An arginine in a loop of mouse RNA-binding protein 12B-A (Rbm12b1) is the most distinctive residue of the site considered here. The starting binder, an antibody Fv, surrounds it with acidic and aromatic side chains.

Target sequence: FYVHLKNLSLNTNKRDLRNLFRDTDLTNDQIKFVYKDERRTRYAFVMFKNQKDYNTALGLHKTVLQYRPVLIDPVSR

Starting Fv: VH: QVQLVQSGAEVKKPGASVKVSCKGSGYEFTNHYMHWVRQAPGQRLEWIGEINPSSGWTKYNQKFKGRVTLTVDISASTAYMELSSLRSEDTAVYYCARDDGTYDAFDIWGQGTLVTVSS VL: DVVMTQSPLSLPVTPGEPASISCRSSQSLVYSDDNTHLNWYLQKPGQSPQLLIYGVSNRFSGVPDRFSGSGSGTDFTLKISRVEAEDVGVYYCMQGTRYPYTFGQGTKVEIK

Computed backbone of the complex, before any changes:
């Protein structure tokens, strides 16, 4: 169960994402920031282990994190 | 109000160095890439490089590699561009510009700093 | 380097008339995120550049709707539906797809 996070602040770290998804069982190994040729992007992928957590995460679409609304889209993997 | 304010004009001799400052205000300084762009008289805009203020990661236009250094002082919300081994063809207006988006668009620009290199 | 070629380089216009500016890239500007990193700036006389259009067709905040962008791949157009006196200046296209980022030559729009 993967989601694609978009529009992240360049300051966002894995702890910030665990706090955003605090109602889920999320650990650092489930979070992958996207880089382009070493350049930090505003994208990340997050894997959820179950449907409940995945649905909880999708429900946070457009939540403001570090002054930016986080876009959260489903991804098939 | 989001602003980028640059240091004043510089006159330099060939072989010298120049350091231009760019102070950001009205936004979270470390949340945006900072870019540097120059415009020589009658010439197109030319990208110099970029810096991620939170990590210090930089990317330079290969044309300037070895002569340009981008740095930041996070506590002062200020970016710096240093250009060494100046030549007369380095005479230009130097801009800082903030990156805000997926498209690498420069949404806020500083007022520009004229650097004149003459013997 | 990706070469950005603008046409025309000089564009005298009558106020109230439309204007159209072409920008062509030497390589496709589609990025790995399927977005096209083609942006347009206006540099008014004596001022810094200002963002007009990002990602081909998106107007930046505060930009009047008389400005529009279109195109795909390597061919892009900026249109001004009715030129006003405040629209004079030099228009630049820029690509943000490949390092180094590159600009077109500029198109000087002026009132005739």
């Amino acid at each position: 169960f993967y989601v694609h996070l978009k529009n992240l602040s360049l300051n966002t770290n894995k702890r910030d994402l665990r706090n955003l998804f605090r109602d889920t069982d999320l650990t650092n190994d489930q979070i992958k920031f996207v880089y382009k040729d070493e350049r930090r992007t505003r994208y990340a992928f997050v894997m959820f282990k179950n449907q409940k957590d995945y649905n909880t995460a999708l429900g946070l679409h457009k939540t403001v994190l570090q002054y930016r609304p986080v876009l959260i889209d489903p991804v098939s993997r | 109000q989001v602003q980028l304010v640059q240091s004043g004009a510089e006159v330099k001799k060939p072989g010298a160095s120049v350091k231009v400052s760019c102070k950001g205000s009205g936004y979270e300084f470390t949340n945006h890439y900072m870019h540097w762009v120059r415009q020589a008289p009658g010439q197109r805009l030319e990208w110099i490089g970029e810096i991620n203020p939170s990590s210090g990661w930089t990317k330079y236009n290969q044309k300037f590699k070895g002569r340009v250094t981008l740095t930041v002082d996070i506590s002062a919300s200020t970016a710096y561009m240093e250009l060494s081994s100046l030549r007369s063809e380095d005479t230009a207006v130097y801009y800082c510009a903030r990156d805000d988006g997926t498209y690498d668009a420069f949404d806020i620009w500083g007022q520009g700093t004229l650097v004149t290199v003459s013997s | 380097d990706v070469v950005m070629t603008q046409s025309p380089l000089s564009l005298p216009v009558t106020p109230g008339e439309p204007a159209s500016i072409s920008c062509r890239s030497s390589q496709s500007l589609v990025y790995s995120d399927d977005n096209t990193h083609l942006n347009w700036y206006l540099q008014k006389p004596g001022q810094s550049p200002q963002l007009l259009i990002y990602g081909v067709s998106n107007r930046f905040s505060g930009v009047p709707d008389r400005f529009s962008g279109s195109g795909s791949g390597t061919d892009f157009t900026l249109k001004i539906s009715r030129v006003e006196a405040e629209d004079v200046g030099v228009y630049y296209c820029m690509q943000g797809t490949r390092y180094p980022y590159t600009f077109g030559q500029g198109t000087k729009v002026e009132i005739k």

Numbering runs sequentially along each chain and follows no antibody convention. All structures and outcomes are computed predictions, and no binding has been measured.

The arginine is target R39. It forms salt bridges with heavy-chain E50, D99 and D104, lies against heavy-chain Y33 and W57, and shares a hydrogen bond with light-chain Y99. Elsewhere, CDR-H1 meets target S9, L10, N11, R42 and Y67, while light-chain Y31 rests on target K36. Each round alters the parent sequence, meaning the best design up to that point, and is judged against it.

## Round 1: heavy-chain position 57

The predicted consequence of W to D at heavy-chain position 57 is weakened binding. In the parent sequence, this CDR-H2 tryptophan lies across target E38 and R39. The variant cannot be placed reliably on the target, so its contacts are unknown. Aspartate plausibly does harm by removing a broad packing surface and bringing a negative charge near target E38. The tryptophan stays.

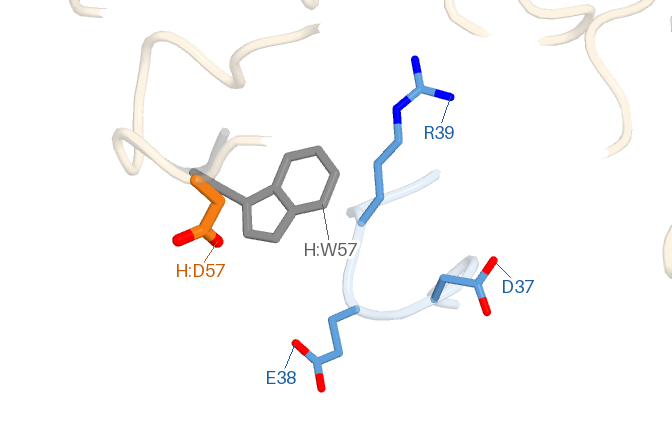
W to D at heavy-chain position 57, with the old side chain in gray, the new one in orange, and target D37, E38 and R39 in blue. Dashes in these pictures mark polar contacts in a single prediction; the text counts only contacts that most of the models share.

## Round 2: heavy-chain position 32

The change is H to Y at heavy-chain position 32, and the modelled hold on the target is tighter. Both side chains at this CDR-H1 position only graze target L10, R42 and R68, so the contacts do not explain the gain. A tyrosine ring and hydroxyl are, in general, suitable neighbours for arginines. The replacement is carried forward.

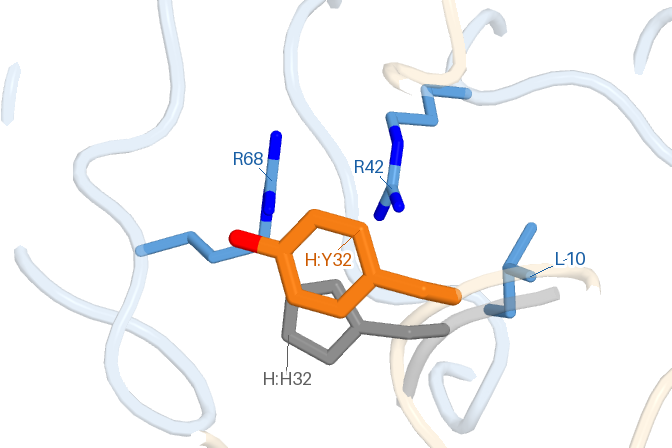
H to Y at heavy-chain position 32, beside target L10, R42 and R68.

## Round 3: heavy-chain positions 54 and 99

Relative to the parent sequence, S to T at heavy-chain position 54 together with D to E at heavy-chain position 99 leaves the predicted association about the same. In CDR-H2, the serine only brushes target L10 and N11, whereas threonine forms a hydrogen bond to N11. In CDR-H3, the longer acid keeps the salt bridge to target R39.

Other contacts appear, including a salt bridge between heavy-chain D100 and target R68, yet they bring no net advantage. Neither replacement is kept.

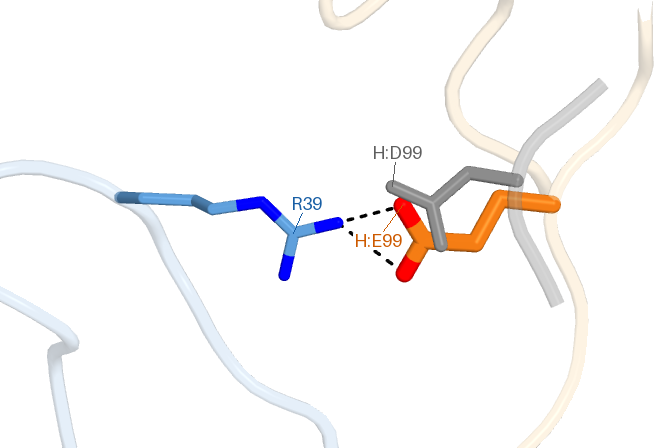
D to E at heavy-chain position 99, shown with target R39.

## Round 4: heavy-chain positions 35 and 100

In the variant with H to E at heavy-chain position 35 and D to M at heavy-chain position 100, predicted affinity decreases. The original residues are marginal to the interface, with the CDR-H1 histidine just reaching target R39 and the CDR-H3 aspartate just reaching target R42.

No dependable arrangement of the complex emerges. Glutamate might crowd the acids already gathered around target R39, or methionine might remove useful charge near R42, but the effects cannot be separated. The parent sequence stands.

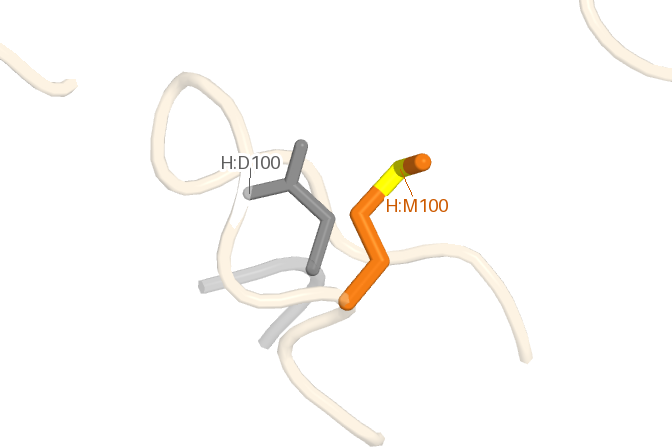
D to M at heavy-chain position 100, with no target residue near enough to be drawn.

## Round 5: heavy-chain positions 31 and 100

What is modelled here is N to D at heavy-chain position 31 with D to E at heavy-chain position 100, and the pair appears to enhance binding greatly. Like the asparagine, the CDR-H1 aspartate sits against target S9 and hydrogen bonds to S9, to the L10 backbone and, through its own backbone, to R42. Its charge adds salt bridges to target R42 and R68, where asparagine offers a neutral hydrogen bond to R42.

In CDR-H3, the glutamate gains a backbone hydrogen bond to target R42, and light-chain D33 also engages target Y43. Adding a charge between arginines with almost no change of shape is a likely source of the gain, although neither replacement is tested alone. Both enter the parent sequence.

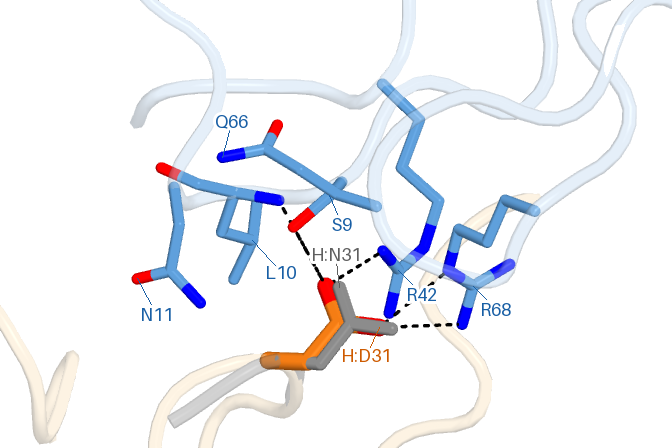
N to D at heavy-chain position 31, among target S9, L10, N11, R42, Q66 and R68.

## Round 6: light-chain position 37

The computed consequence of H to F at light-chain position 37 is roughly preserved binding. This CDR-L1 histidine has no persistent contact with the target, while phenylalanine leans on target K36. Light-chain Y31 gains a hydrogen bond to the target D37 backbone, but those from heavy-chain E100 to target R42 and from light-chain D33 to target Y43 disappear. Gains and losses may cancel, and the histidine is retained.

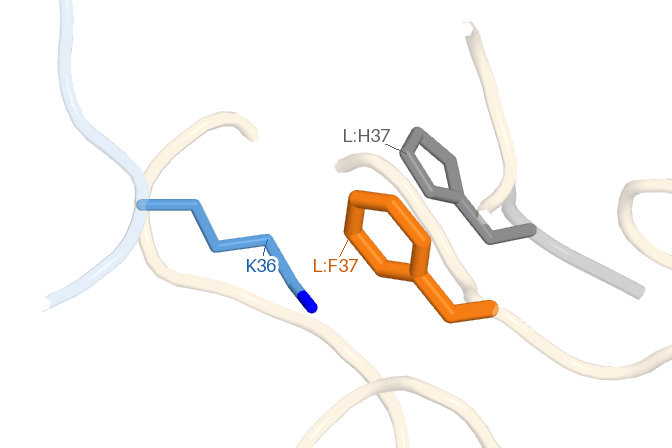
H to F at light-chain position 37, next to target K36.

## Round 7: light-chain position 37

The change is H to T at light-chain position 37, and the predicted hold on the target is far looser. Neither residue touches the target consistently, so the effect seems indirect. Target K36 loses its salt bridge with heavy-chain D104 and its packing against light-chain Y31, and heavy-chain T30 loses its hydrogen bond to target N11.

New contacts, such as a salt bridge from heavy-chain K59 to target D37, do not compensate. A small, branched side chain may fail to support the residues around target K36 as a ring does. Threonine is set aside.

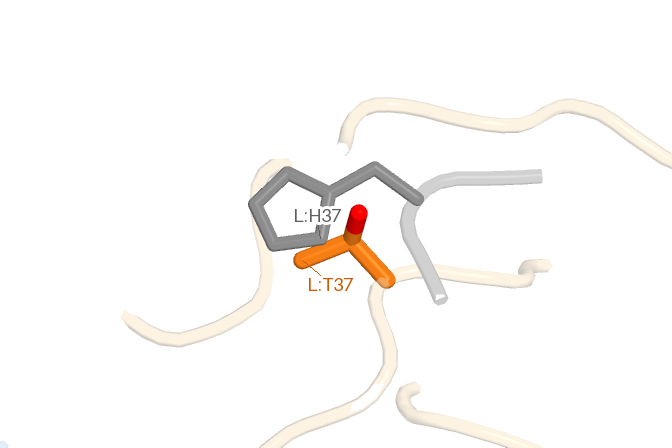
H to T at light-chain position 37, with no target residue close enough to appear.

## Round 8: light-chain position 31

Relative to the parent sequence, Y to H at light-chain position 31 greatly weakens the predicted association. The CDR-L1 tyrosine lies against target K36, a pairing that suits the long hydrocarbon stem of lysine. The histidine variant has no trustworthy placement, so it is only an inference that the smaller, more polar ring covers the lysine poorly. Tyrosine remains.

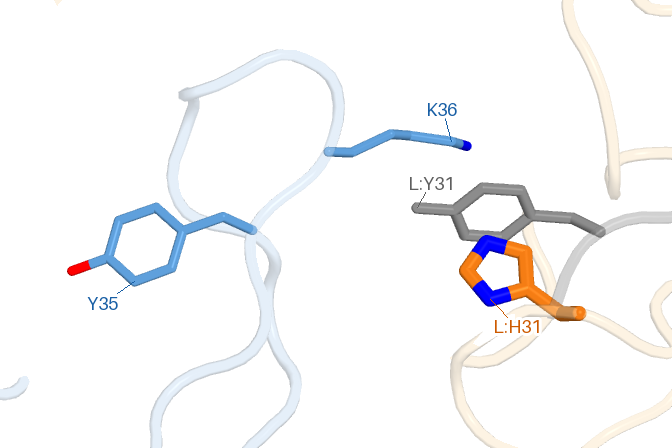
Y to H at light-chain position 31, with target Y35 and K36.

## Round 9: heavy-chain position 32

In the variant with Y to R at heavy-chain position 32, computed affinity falls sharply. In the current parent sequence, the tyrosine forms a hydrogen bond to target R68. Arginine instead puts a positive charge close to target R42 and R68, making repulsion the likely cause. The contacts of heavy-chain E100 with target R42 and of light-chain D33 with target Y43 are also lost. The replacement is discarded.

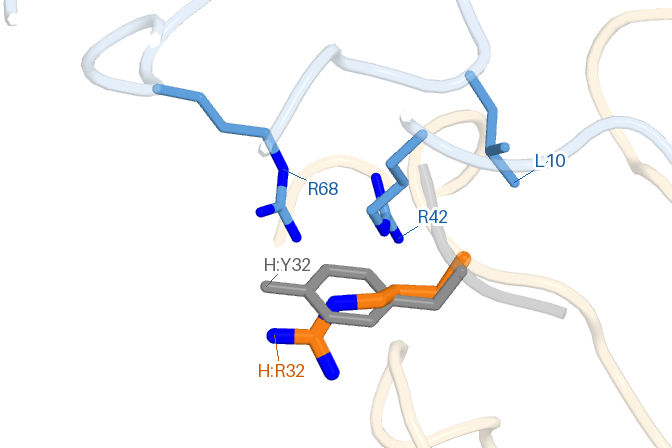
Y to R at heavy-chain position 32, alongside target L10, R42 and R68.

## Round 10: light-chain position 33

The case modelled is D to Y at light-chain position 33, and it appears to impair binding. The CDR-L1 aspartate touches target Y43 and hydrogen bonds to it. Tyrosine settles on a different patch, target F45, V75 and S76, and bonds to the S76 backbone.

Although further polar contacts form elsewhere, heavy-chain T30 loses target N11 and heavy-chain W57 loses target E38. The bulky ring may shift the Fv at the expense of its established contacts. The aspartate is kept.

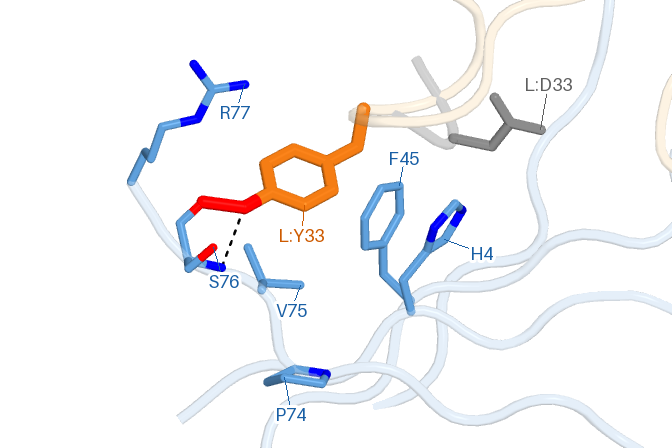
D to Y at light-chain position 33, with the old binder superimposed on the new pose, near target H4, F45, P74, V75, S76 and R77.

## Round 11: light-chain position 37

The predicted consequence of H to Y at light-chain position 37 is strengthened binding. Unlike histidine, tyrosine rests against target K36, and light-chain Y31 gains a hydrogen bond to the target D37 backbone. Light-chain D33 meanwhile releases target Y43, and heavy-chain E50 loses its packing against target R39 while keeping the salt bridge.

Phenylalanine reaches the same lysine without a net gain, so that contact alone cannot explain the result. The hydroxyl may suit these polar surroundings, though no specific partner for it is evident. Tyrosine joins the parent sequence.

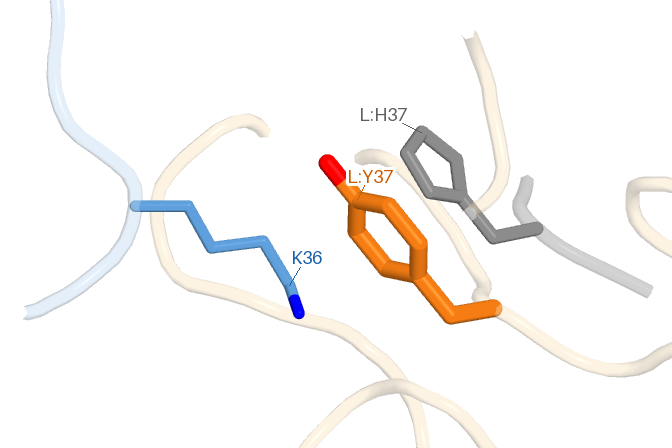
H to Y at light-chain position 37, beside target K36.

## Round 12: heavy-chain position 57

The change is W to Y at heavy-chain position 57, and the expected hold is neither clearly tighter nor looser. Tyrosine covers target E38 and R39 as tryptophan does. Taken with the aspartate variant, this suggests that the position needs an aromatic face, which either ring can supply. The parent sequence keeps its tryptophan.

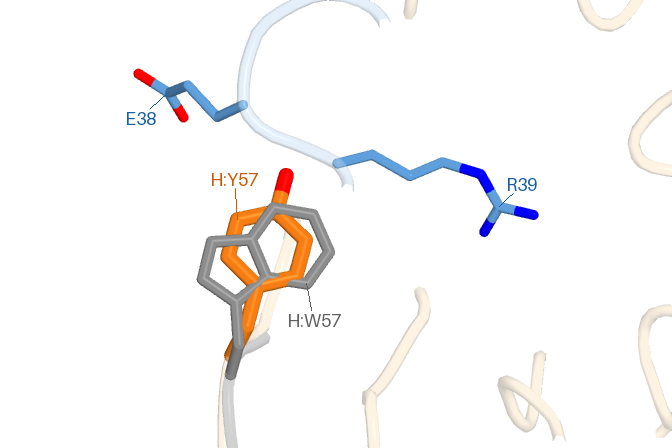
W to Y at heavy-chain position 57, shown with target E38 and R39.

## Round 13: heavy-chain positions 31 and 99

Relative to the parent sequence, D to L at heavy-chain position 31 with D to E at heavy-chain position 99 severely weakens the computed association. Leucine lies against target S9 and Y67 and keeps the backbone hydrogen bond to R42. It gives up the aspartate's salt bridges to target R42 and R68 and its hydrogen bonds to S9 and the L10 backbone.

The glutamate maintains the salt bridge to target R39, as it does in the neutral pairing of round 3. Leucine is therefore the more probable cause, although it is not isolated. Neither replacement is adopted.

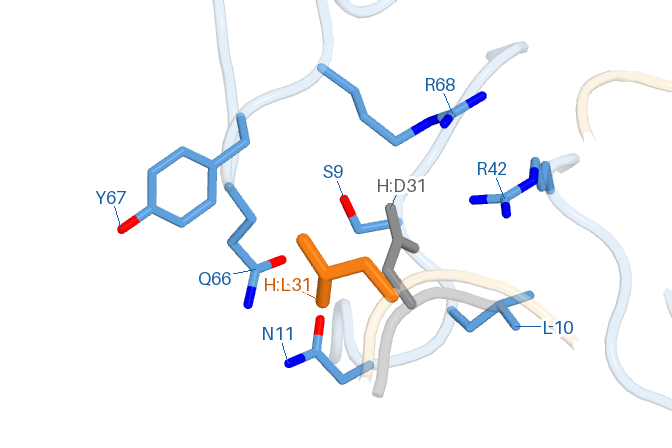
D to L at heavy-chain position 31, among target S9, L10, N11, R42, Q66, Y67 and R68.

## Round 14: heavy-chain position 33 and light-chain position 97

In the variant with Y to Q at heavy-chain position 33 and T to Y at light-chain position 97, predicted affinity drops steeply. The CDR-H1 tyrosine lies against target L10 and R39 and hydrogen bonds to the R40 backbone, whereas the CDR-L3 threonine only skims target K36.

The variant's position on the target is too uncertain to assign contacts. Loss of the heavy-chain ring, added bulk near target K36, or both could be responsible. The parent sequence is unchanged.

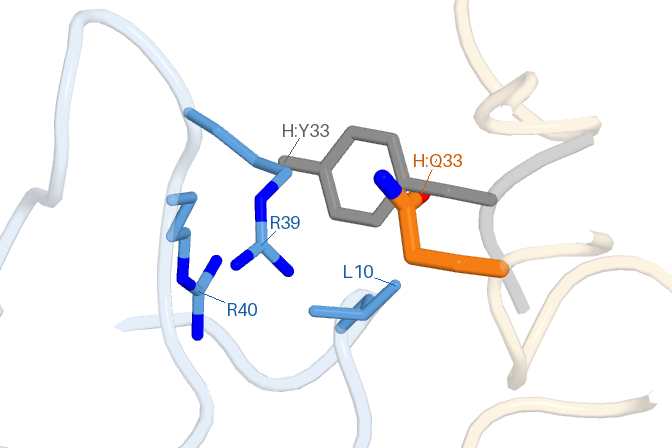
Y to Q at heavy-chain position 33, with target L10, R39 and R40.

## The resulting design

The best design of the series is that of round 11: VH: QVQLVQSGAEVKKPGASVKVSCKGSGYEFTDYYMHWVRQAPGQRLEWIGEINPSSGWTKYNQKFKGRVTLTVDISASTAYMELSSLRSEDTAVYYCARDEGTYDAFDIWGQGTLVTVSS VL: DVVMTQSPLSLPVTPGEPASISCRSSQSLVYSDDNTYLNWYLQKPGQSPQLLIYGVSNRFSGVPDRFSGSGSGTDFTLKISRVEAEDVGVYYCMQGTRYPYTFGQGTKVEIK

It differs from the start by N to D at position 31, H to Y at position 32 and D to E at position 100 of the heavy chain, and by H to Y at light-chain position 37. It is predicted to bind far better than the starting Fv, with moderate confidence in the modelled interface.

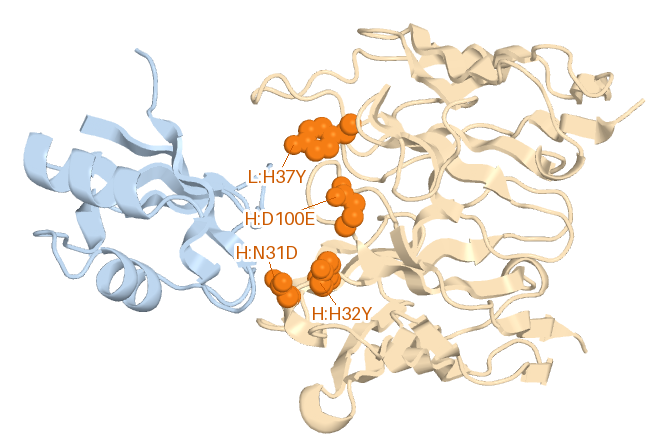
The whole final complex, with the target in pale blue, the binder in pale orange, and side chains that differ from the start as orange spheres.

The predictions favor a binder that meets this target's basic residues with both acids and aromatic rings. Around target R39, they favor acids at heavy-chain positions 50, 99 and 104, tyrosine at heavy-chain position 33, and tryptophan or tyrosine at heavy-chain position 57. Facing target R42 and R68, they favor heavy-chain D31 and Y32, accompanied by E100, whose separate contribution is unknown. At target K36, they favor tyrosines at light-chain positions 31 and 37 alongside the salt bridge from heavy-chain D104.

The same predictions argue against a positive charge at heavy-chain position 32, a small acid at heavy-chain position 57 and, probably, a hydrophobic residue at heavy-chain position 31. On the light chain, the replacements to avoid are histidine at position 31, a bulky tyrosine at position 33 and a small threonine at position 37.